Reading a nanobody interface with a bacterial DNA ligase

The target is an ATP-dependent DNA ligase from Bacillota, or possibly one domain of it: MPGARSRDWLKVKRRSEMLAVVVGYTNPTGRPGGLLLGAYRDGRLRYIGRVGSGLSGADLAAIRHHLPSGPCPLAEIPRLRERFGGDPGPVVWVEPLLTVRVSFTEWTEEGRLRDPVVVGFSAEPPEAAVIP

The binder is a nanobody that starts as: QVQLQESGGGLVQPGGSLRLSCAASGRTVSTSATSWFRQAPGKEREFVAVALWRIGFTFYADSVQGRFTVSRDDAKNTVYLQMNSLKPEDTAVYYCAIGDLGFNPDYVKYWGQGTQVTVSA

Predicted starting complex, target first:
């Protein structure tokens, strides 16, 4: 059994899930785009990271079609520079209407999701997406 | 708890139409998300349609786009899948789903019982 050979309690890396608000998307040339995610803390919408996994091109097309673009909805405009990624390309900010359920491994010290994957759309309203 | 009951399946000729119903209890359709999946014999359950009713977001699998339409009746707490221009390839058991939704059926929280649709060549 892979991963089970060492000790009884070999810890499988646990993933957490949370509700997040789609606040924007990226669409770099020649690559699948990603979603920019937010969540509320103390009534303020804060950036929590970018997710590129768990989305199809059709998912992104639907988001682009249904969500109105506009000014950045985040309380503070985030630094989008990634440690190992280059410039994420143009950002389109959207009205914070759509929630997604996202799985991830941990929070970084900067308050971002590590290894996020979208696991589904959600019917919950944006105000239900809160930072623990 | 949440219960879903699909109905409206049956045998239909190619080119025909059917309307599937999904009656829900324990959760309000208008404040939820709903989706439809189908499973043909020997195949995996596949996505058909999703609706996020609060924001008017609807999305259809490429194979049914333009032929299938989702709708709801809030008074009956019921969701519908109108299926037009049916093809033999649409033959499957159809399931409705409600709750937190994705295109991955492993994340669906509440399933219905399913209703058989058979399109004879």
């Amino acid at each position: 059994m892979p991963g089970a050979r060492s000790r009884d309690w070999l810890k499988v890396k646990r993933r957490s899930e949370m509700l997040a608000v789609v606040v924007g998307y990226t669409n770099p040339t020649g690559r699948p785009g990603g979603l920019l995610l937010g969540a509320y803390r103390d009534g303020r919408l804060r950036y929590i990271g970018r997710v590129g996994s768990g989305l199809s091109g059709a998912d992104l097309a639907a988001i682009r079609h249904h969500l109105p673009s506009g000014p950045c909805p985040l309380a503070e405009i985030p630094r989008l520079r990634e440690r190992f990624g280059g410039d994420p390309g143009p950002v389109v900010w959207v009205e914070p209407l759509l929630t997604v359920r996202v799985s991830f491994t941990e929070w970084t010290e900067e308050g971002r999701l590590r290894d996020p994957v979208v696991v589904g759309f959600s019917a919950e309203p944006p105000e239900a997406a809160v930072i623990p | 708890q949440v219960q879903l009951q699909e109905s409206g399946g049956g045998l239909v000729q190619p080119g025909g139409s059917l309307r599937l119903s999904c009656a829900a209890s324990g959760r309000t359709v208008s404040t939820s998300a709903t989706s439809w999946f189908r499973q043909a014999p020997g195949k995996e359950r596949e996505f058909v349609a999703v609706a996020l009713w609060r924001i008017g977001f609807t999305f259809y699998a490429d194979s049914v786009q333009g032929r299938f339409t989702v709708s709801r009746d809030d008074a009956k707490n019921t969701v519908y899948l109108q299926m037009n221009s049916l093809k033999p390839e649409d033959t499957a058991v159809y399931y409705c789903a409600i709750g937190d939704l994705g295109f991955n059926p492993d994340y669906v929280k509440y399933w219905g019982q399913g209703t058989q649709v058979t399109v004879s060549a």

All structures and binding outcomes here come from computation, not measurement. Residues are numbered sequentially along each chain, not by an antibody scheme.

The site on the target includes a strand carrying Val119 and Phe121, the loop from Ser122 to Glu124, a helix running from Ala58 to His66, and the nearby Leu97, Leu98 and Arg101. The nanobody's CDR2 loop lies against the helix, the leucines and Phe121. CDR3 meets the strand and Arg101, while CDR1 touches target Ala123. Each round alters the reference, meaning the best design so far, and only an improvement is carried forward.

Round 1, leucine 52 to asparagine, isoleucine 55 to tryptophan and aspartate 100 to glutamine: predicted binding deteriorates sharply versus the reference. In the starting binder, Leu52 rests on target Phe121, Ile55 rests on target Leu98, and Asp100 forms a salt bridge with target Arg101. The variant cannot be placed reliably, so its contacts are unknown. It makes a hydrophobic position polar, enlarges another and removes a charge, any of which could be responsible.

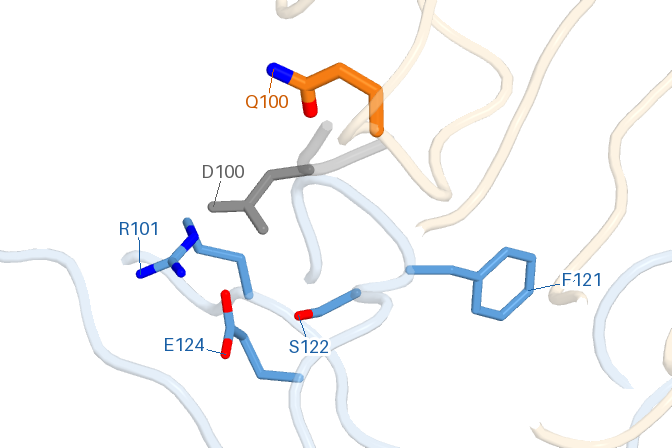
Aspartate 100 to glutamine, laid onto the earlier pose, with the old side chain gray, the new one orange, and target Arg101, Phe121, Ser122 and Glu124 blue. Each close-up shows one of several predicted models, with close polar atoms joined by dashes; some don't hold up in repeat predictions, and the text doesn't count them.

In round 2, the arginine 54 to methionine variant is predicted to bind the target far worse. Binder Arg54, in CDR2, hydrogen bonds to the backbone of target Leu97 and Glu124. Methionine is also long and flexible but has no side-chain donors, and no dependable pose emerges. Since this change stands alone, it suggests that those hydrogen bonds anchor the loop.

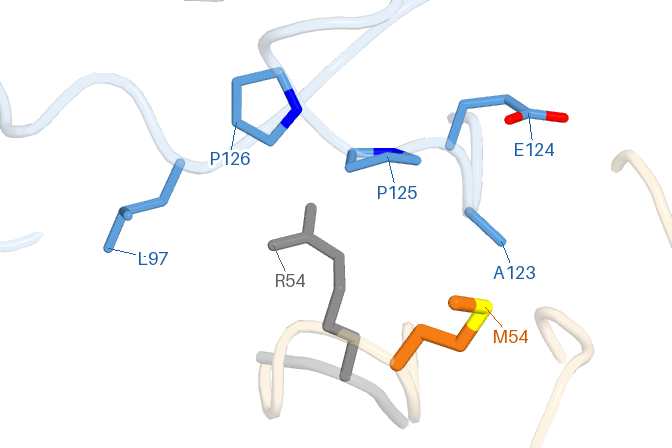
Arginine 54 to methionine, beside target Leu97 and Ala123 through Pro126.

Round 3 combines leucine 52 to arginine, phenylalanine 57 to valine and tyrosine 107 to phenylalanine, and the expected effect on affinity is strongly detrimental. In the reference, Phe57 spans target Ala62, Ile63, His66 and Phe121, and Tyr107 lies on target Val119. The variant's placement is uncertain. A charge at binder position 52 may sit poorly against target Phe121, though the smaller side chain at 57 and the missing hydroxyl at 107 are also suspects.

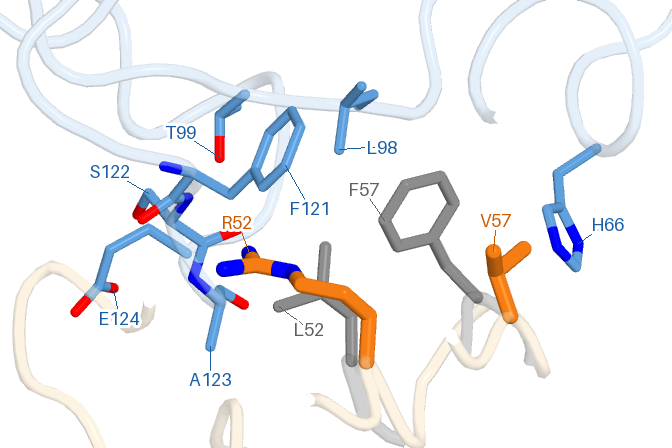
Leucine 52 to arginine and phenylalanine 57 to valine, laid onto the earlier pose near target His66, Leu98 and Phe121.

In round 4, the binder bearing arginine 54 to isoleucine and isoleucine 55 to valine is modelled as engaging the target much less tightly than the reference does. No convincing complex results. Isoleucine cannot replace arginine's hydrogen bonds to the target backbone, and valine offers target Leu98 less surface. Losing the arginine was enough in round 2, so we learn little about the valine.

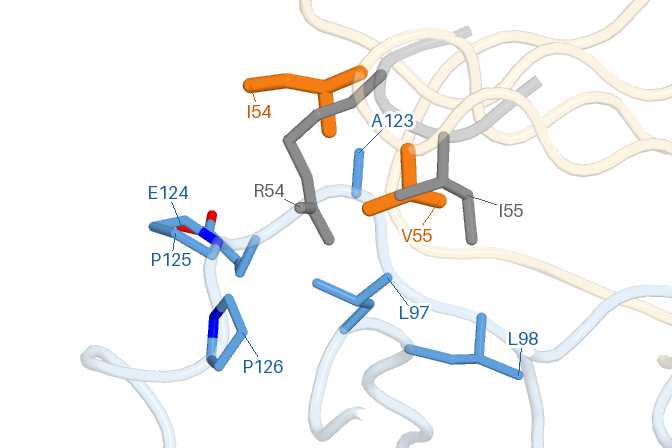
Arginine 54 to isoleucine and isoleucine 55 to valine, with target Leu97, Leu98 and Glu124.

In round 5, leucine 52 to glycine with threonine 58 to valine makes for a much worse predicted binder. Binder Thr58 only grazes target His66, whereas Leu52 sits against target Phe121. Glycine removes that side chain and loosens the backbone, which makes it the likelier cause, but with paired changes and no trustworthy pose this remains an inference.

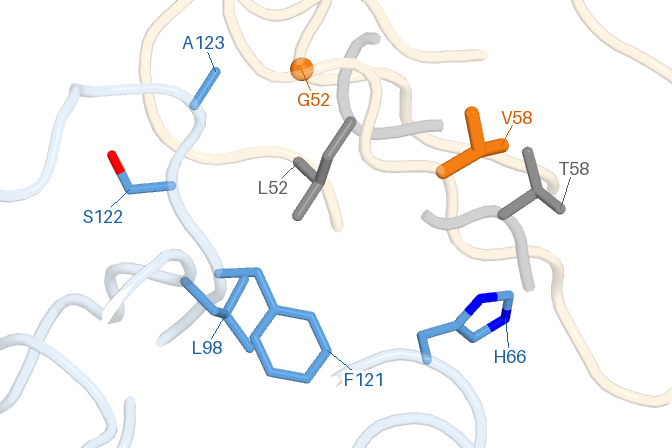
Leucine 52 to glycine and threonine 58 to valine, with target His66, Leu98 and Phe121.

For round 6, alanine 33 to glutamine, isoleucine 55 to lysine and tyrosine 107 to phenylalanine, binding is expected to fall steeply. The original residues touch target Ala123, Leu98 and Val119 respectively, and the variant finds no clear position. Glutamine and lysine bring long polar side chains to nonpolar contacts, a plausible mismatch, although no change is isolated.

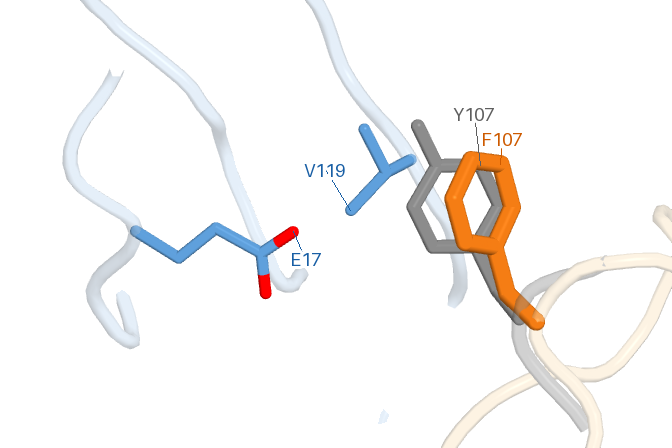
Tyrosine 107 to phenylalanine, laid onto the earlier pose beside target Glu17 and Val119.

Round 7, leucine 52 to isoleucine, threonine 58 to phenylalanine and phenylalanine 103 to threonine: predicted binding improves over the reference. Binder residue 52 stays hydrophobic but moves its contact from target Phe121 to Ala123. The new Phe58 lies against target His66 and makes a backbone hydrogen bond to it, where threonine hardly reached. In CDR3, Thr103 keeps the contact with target Phe121 but gives up Asp59, and binder Ile55 gains target Leu97. Fuller contact with the histidine may help, but the credit belongs to the set. All three changes enter the reference.

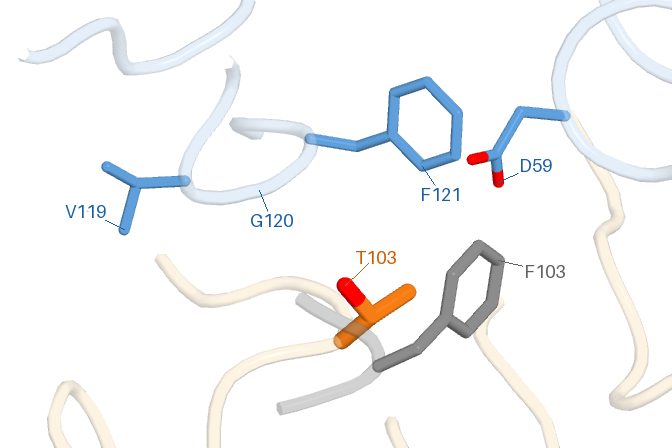
Phenylalanine 103 to threonine, with target Asp59, Val119, Gly120 and Phe121.

In round 8, the aspartate 100 to alanine variant is predicted to bind worse. Binder Asp100 pairs with target Arg101 but also lies against the like-charged target Glu124. Alanine removes both the attraction and the repulsion and makes no lasting contact. The salt bridge appears to be worth more than the repulsion costs.

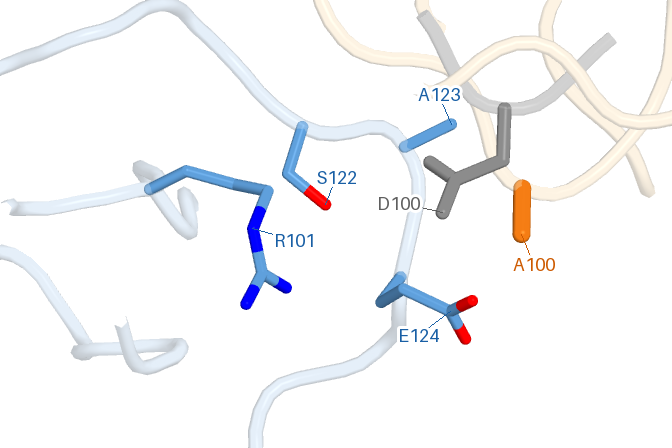
Aspartate 100 to alanine, with target Arg101, Ser122, Ala123 and Glu124.

Round 9 changes alanine 33 to tyrosine, and the computed effect on affinity is severely detrimental. Binder Ala33 only brushes target Ala123 in this reference, yet the tyrosine variant cannot be positioned with confidence. A light contact need not mean spare room, and the ring is probably too large for this spot in CDR1.

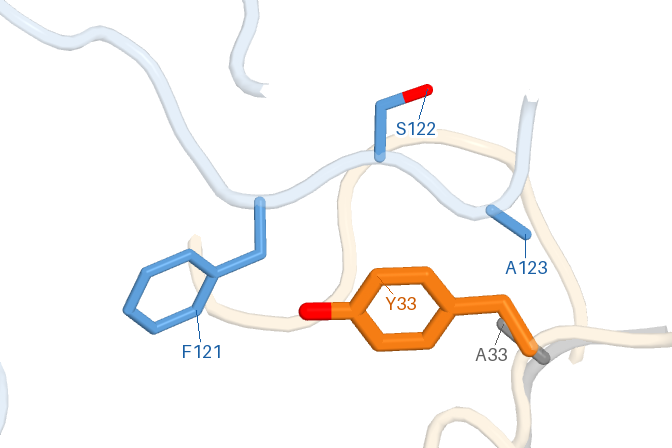
Alanine 33 to tyrosine, with target Phe121, Ser122 and Ala123.

In round 10, the binder bearing valine 50 to leucine and phenylalanine 59 to tryptophan is predicted to engage the target about as tightly as the reference does. The longer Leu50 settles against target Phe121, which valine scarcely touched. Binder Trp59 keeps target Ala62 but loses the phenylalanine's contacts with target Ala58, Asp59 and Phe121. A gain and a loss may be cancelling, and neither change is kept.

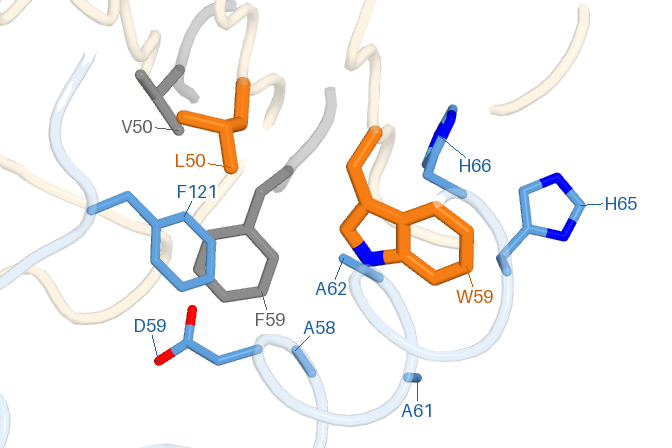
Phenylalanine 59 to tryptophan and valine 50 to leucine, with target Ala58, Asp59, Ala62 and Phe121.

In round 11, the combination of glycine 56 to valine, phenylalanine 57 to tyrosine and aspartate 100 to threonine makes for a far worse predicted binder. In the reference, Gly56 makes a backbone hydrogen bond to target His66, and Phe57 occupies the largely nonpolar patch between the target's helix, Leu98 and Phe121. The variant has no reliable pose. Valine may strain the loop, the tyrosine hydroxyl may lack a partner, and threonine cannot form the salt bridge.

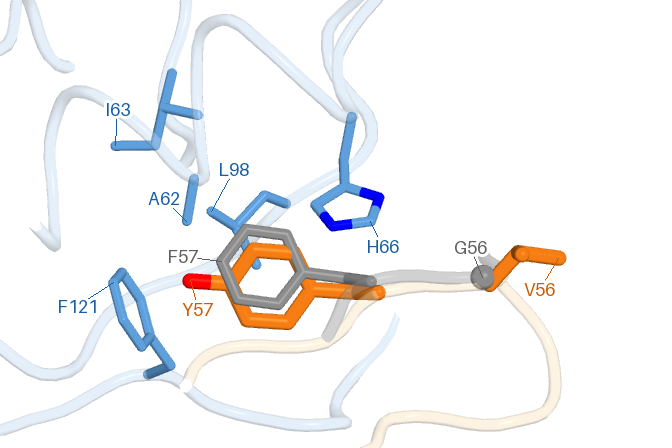
Phenylalanine 57 to tyrosine and glycine 56 to valine, laid onto the earlier pose near target Ala62, Ile63, His66, Leu98 and Phe121.

For round 12, phenylalanine 57 to isoleucine and leucine 101 to valine, binding is expected to rise greatly. Binder Ile57 retains only target His66 from the ring's broad patch, but the pose shifts. Binder Val101 makes a backbone-to-backbone hydrogen bond with target Phe121, which Leu101 had at the start but lacks in the reference. Binder Ala33 now meets target Phe121, Ile52 leaves target Ala123 for Leu98 and Phe121, and Asp100 escapes the charge of target Glu124. The smaller side chains may let the whole nanobody seat better, though their shares cannot be separated. Both join the reference.

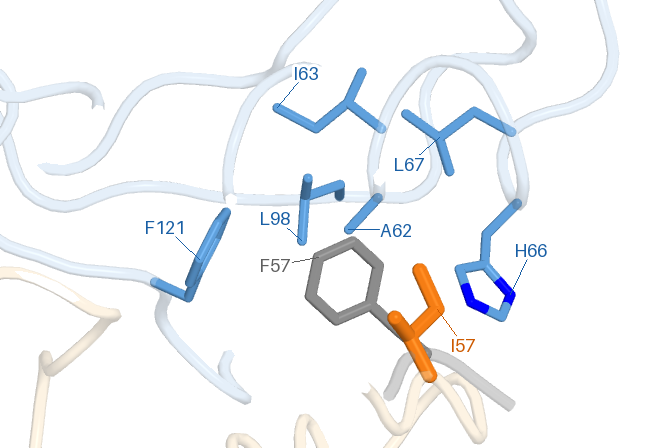
Phenylalanine 57 to isoleucine, with target Ala62, Ile63, His66, Leu98 and Phe121.

Round 13, alanine 33 to tryptophan, phenylalanine 59 to tryptophan and aspartate 100 to alanine: predicted binding deteriorates badly versus the reference. No credible pose remains. Binder Ala33 sits directly against target Phe121, where tryptophan probably cannot fit, and Phe59 already covers that ring and the helix. Added bulk at 33 and loss of the salt bridge to target Arg101 each hurt alone earlier, so Trp59 need not be at fault.

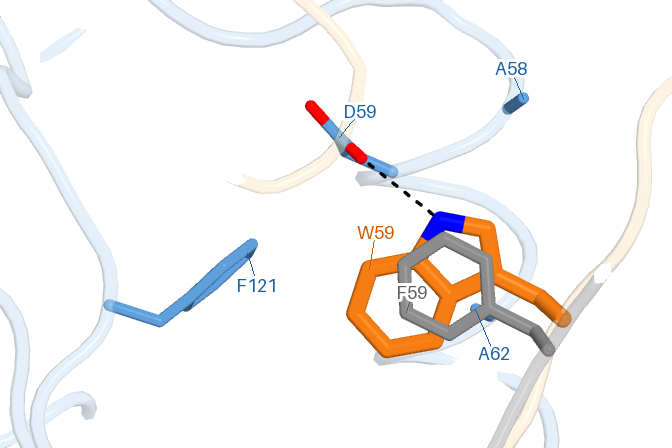
Phenylalanine 59 to tryptophan, with target Ala58, Asp59, Ala62 and Phe121.

In round 14, the variant with isoleucine 57 to histidine, valine 101 to threonine and tyrosine 107 to phenylalanine is predicted to bind far worse. In the reference these positions meet target His66, the Phe121 backbone, and Val117 and Val119. The variant's pose is too uncertain to read. Added polarity at 57 and 101 could matter, as could the lost hydroxyl, but the contacts do not settle it.

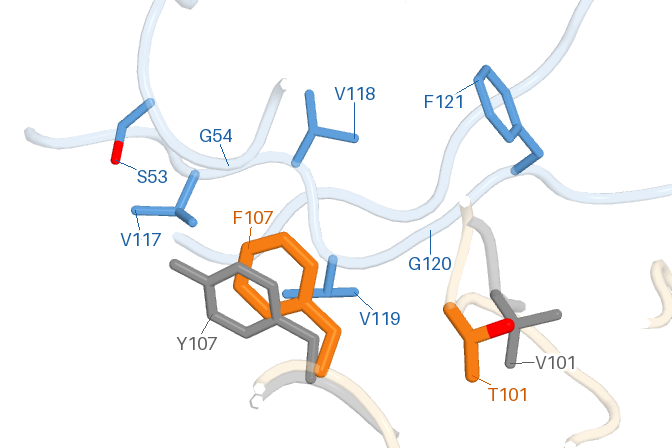
Tyrosine 107 to phenylalanine and valine 101 to threonine, laid onto the earlier pose along target Val117 through Phe121.

Round 15 pairs glycine 99 to leucine with tyrosine 107 to phenylalanine, and the expected effect on affinity is heavily detrimental. Binder Gly99 skims target Phe121, whereas Leu99 holds no steady contact. Binder Phe107 keeps target Val119 but trades Val117 for Gly54, Val118 and Gly120. Despite new contacts with the helix, binder Ala33 loses target Phe121 and Ile52 loses target Leu98. A rearranged CDR3 may be disturbing the central packing, and either change could be the cause.

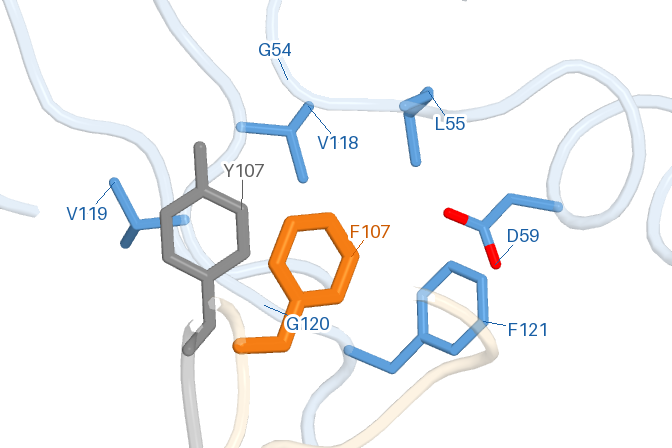
Tyrosine 107 to phenylalanine, with the old binder laid onto the new pose near target Gly54 and Val118 through Phe121.

In round 16, the binder bearing isoleucine 55 to leucine is modelled as engaging the target more tightly than the reference does. Both side chains rest on target Leu97 and Leu98, so the contacts alone do not explain the gain. Leucine branches farther from the backbone and may fit that surface more comfortably. The change becomes part of the reference.

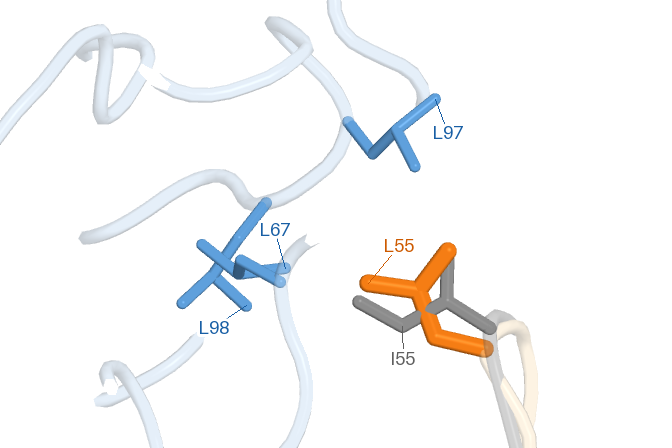
Isoleucine 55 to leucine, with target Leu67, Leu97 and Leu98.

In round 17, isoleucine 52 to tyrosine makes for a much worse predicted binder. The ring keeps target Leu98 and Phe121 and adds Ser122 and Ala123, but the pose shifts. Binder Arg54 loses its hydrogen bonds to the backbone of target Leu97 and Ala123, Ala33 leaves target Phe121, and Asp100 again approaches target Glu124. New hydrogen bonds to target His66 and Glu17 evidently do not compensate. The larger residue seems to gain its contacts at its neighbours' expense.

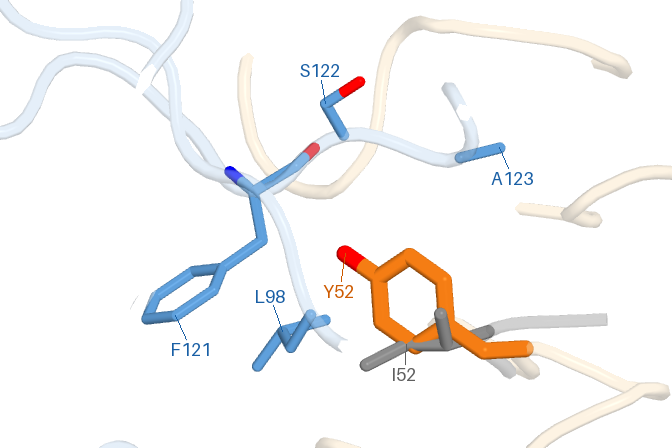
Isoleucine 52 to tyrosine, with target Leu98, Phe121, Ser122 and Ala123.

For round 18, valine 50 to isoleucine, glycine 99 to alanine and glycine 102 to leucine, binding is expected to fall sharply. Binder Ile50 still touches target Phe121, and Ala99 has no stable contact. Where Gly102 only grazed the strand, Leu102 hydrogen bonds backbone to backbone with target Phe121 and covers Phe121 through Ala123. The pose moves, and although binder Ile57 and Val101 gain contacts, Ala33 and Ile52 both lose target Phe121, and Ile52 also loses target Leu98. Added bulk plausibly displaces the existing packing.

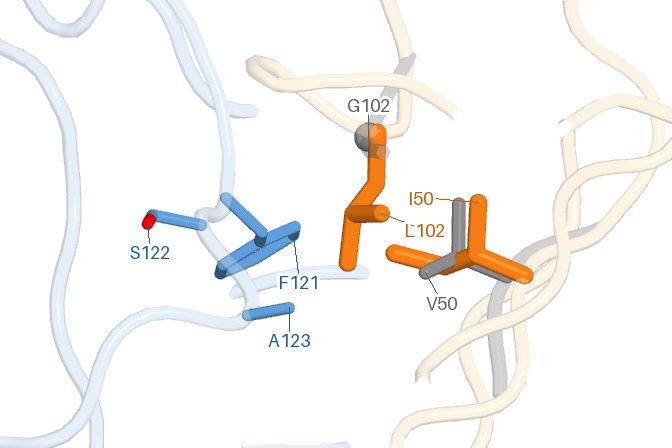
Glycine 102 to leucine and valine 50 to isoleucine, with the old binder laid onto the new pose near target Phe121, Ser122 and Ala123.

The best design is the one from round 16, which differs from the start at Ile52, Leu55, Ile57, Phe58, Val101 and Thr103. It is predicted to bind far better than the starting nanobody, with a confidently modelled interface.

Its sequence is: QVQLQESGGGLVQPGGSLRLSCAASGRTVSTSATSWFRQAPGKEREFVAVAIWRLGIFFYADSVQGRFTVSRDDAKNTVYLQMNSLKPEDTAVYYCAIGDVGTNPDYVKYWGQGTQVTVSA

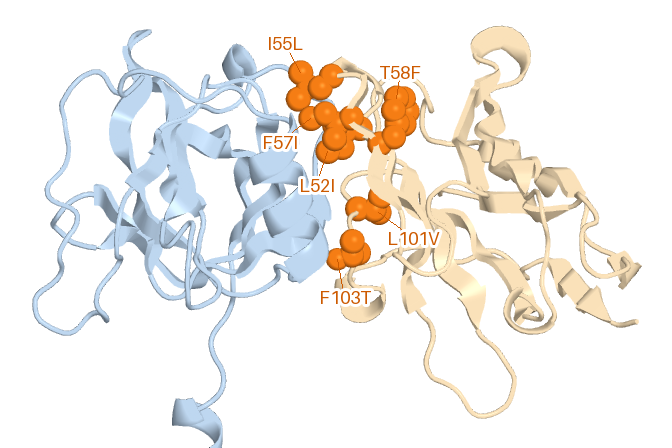
The whole final complex, with the target pale blue, the binder pale orange and the side chains that differ from the start as orange spheres.

The predictions favor a binder that surrounds target Phe121 with closely fitted nonpolar side chains: a small Ala33, aliphatic residues at 50 and 52, and an aromatic Phe59 that also covers the helix. They prefer leucine to isoleucine at 55, against target Leu97 and Leu98. They also favor Ile57, against target His66, together with Val101, whose backbone bonds to that of target Phe121.

Around this core, they favor binder Arg54 donating hydrogen bonds to the backbone of target Leu97, Ala123 and Glu124, and binder Asp100 pairing with target Arg101. In the final model, binder Thr103 also hydrogen bonds to target Ser56 and Asp59, Tyr107 lies on target Val117 and Val119, framework Phe47 touches target Ala58, and Lys109 pairs with target Glu17, though none of these is tested alone.

The predictions argue against removing the binder's Arg54 or Asp100 and against large rings at 33 or 52. On the weaker evidence of combined changes, they also discourage polar residues at 52, 55 and 57, phenylalanine at 107, and side chains in place of glycines 56, 99 and 102. At this site, a side chain that lets its neighbours seat well tends to be favored over one that simply touches more of the target.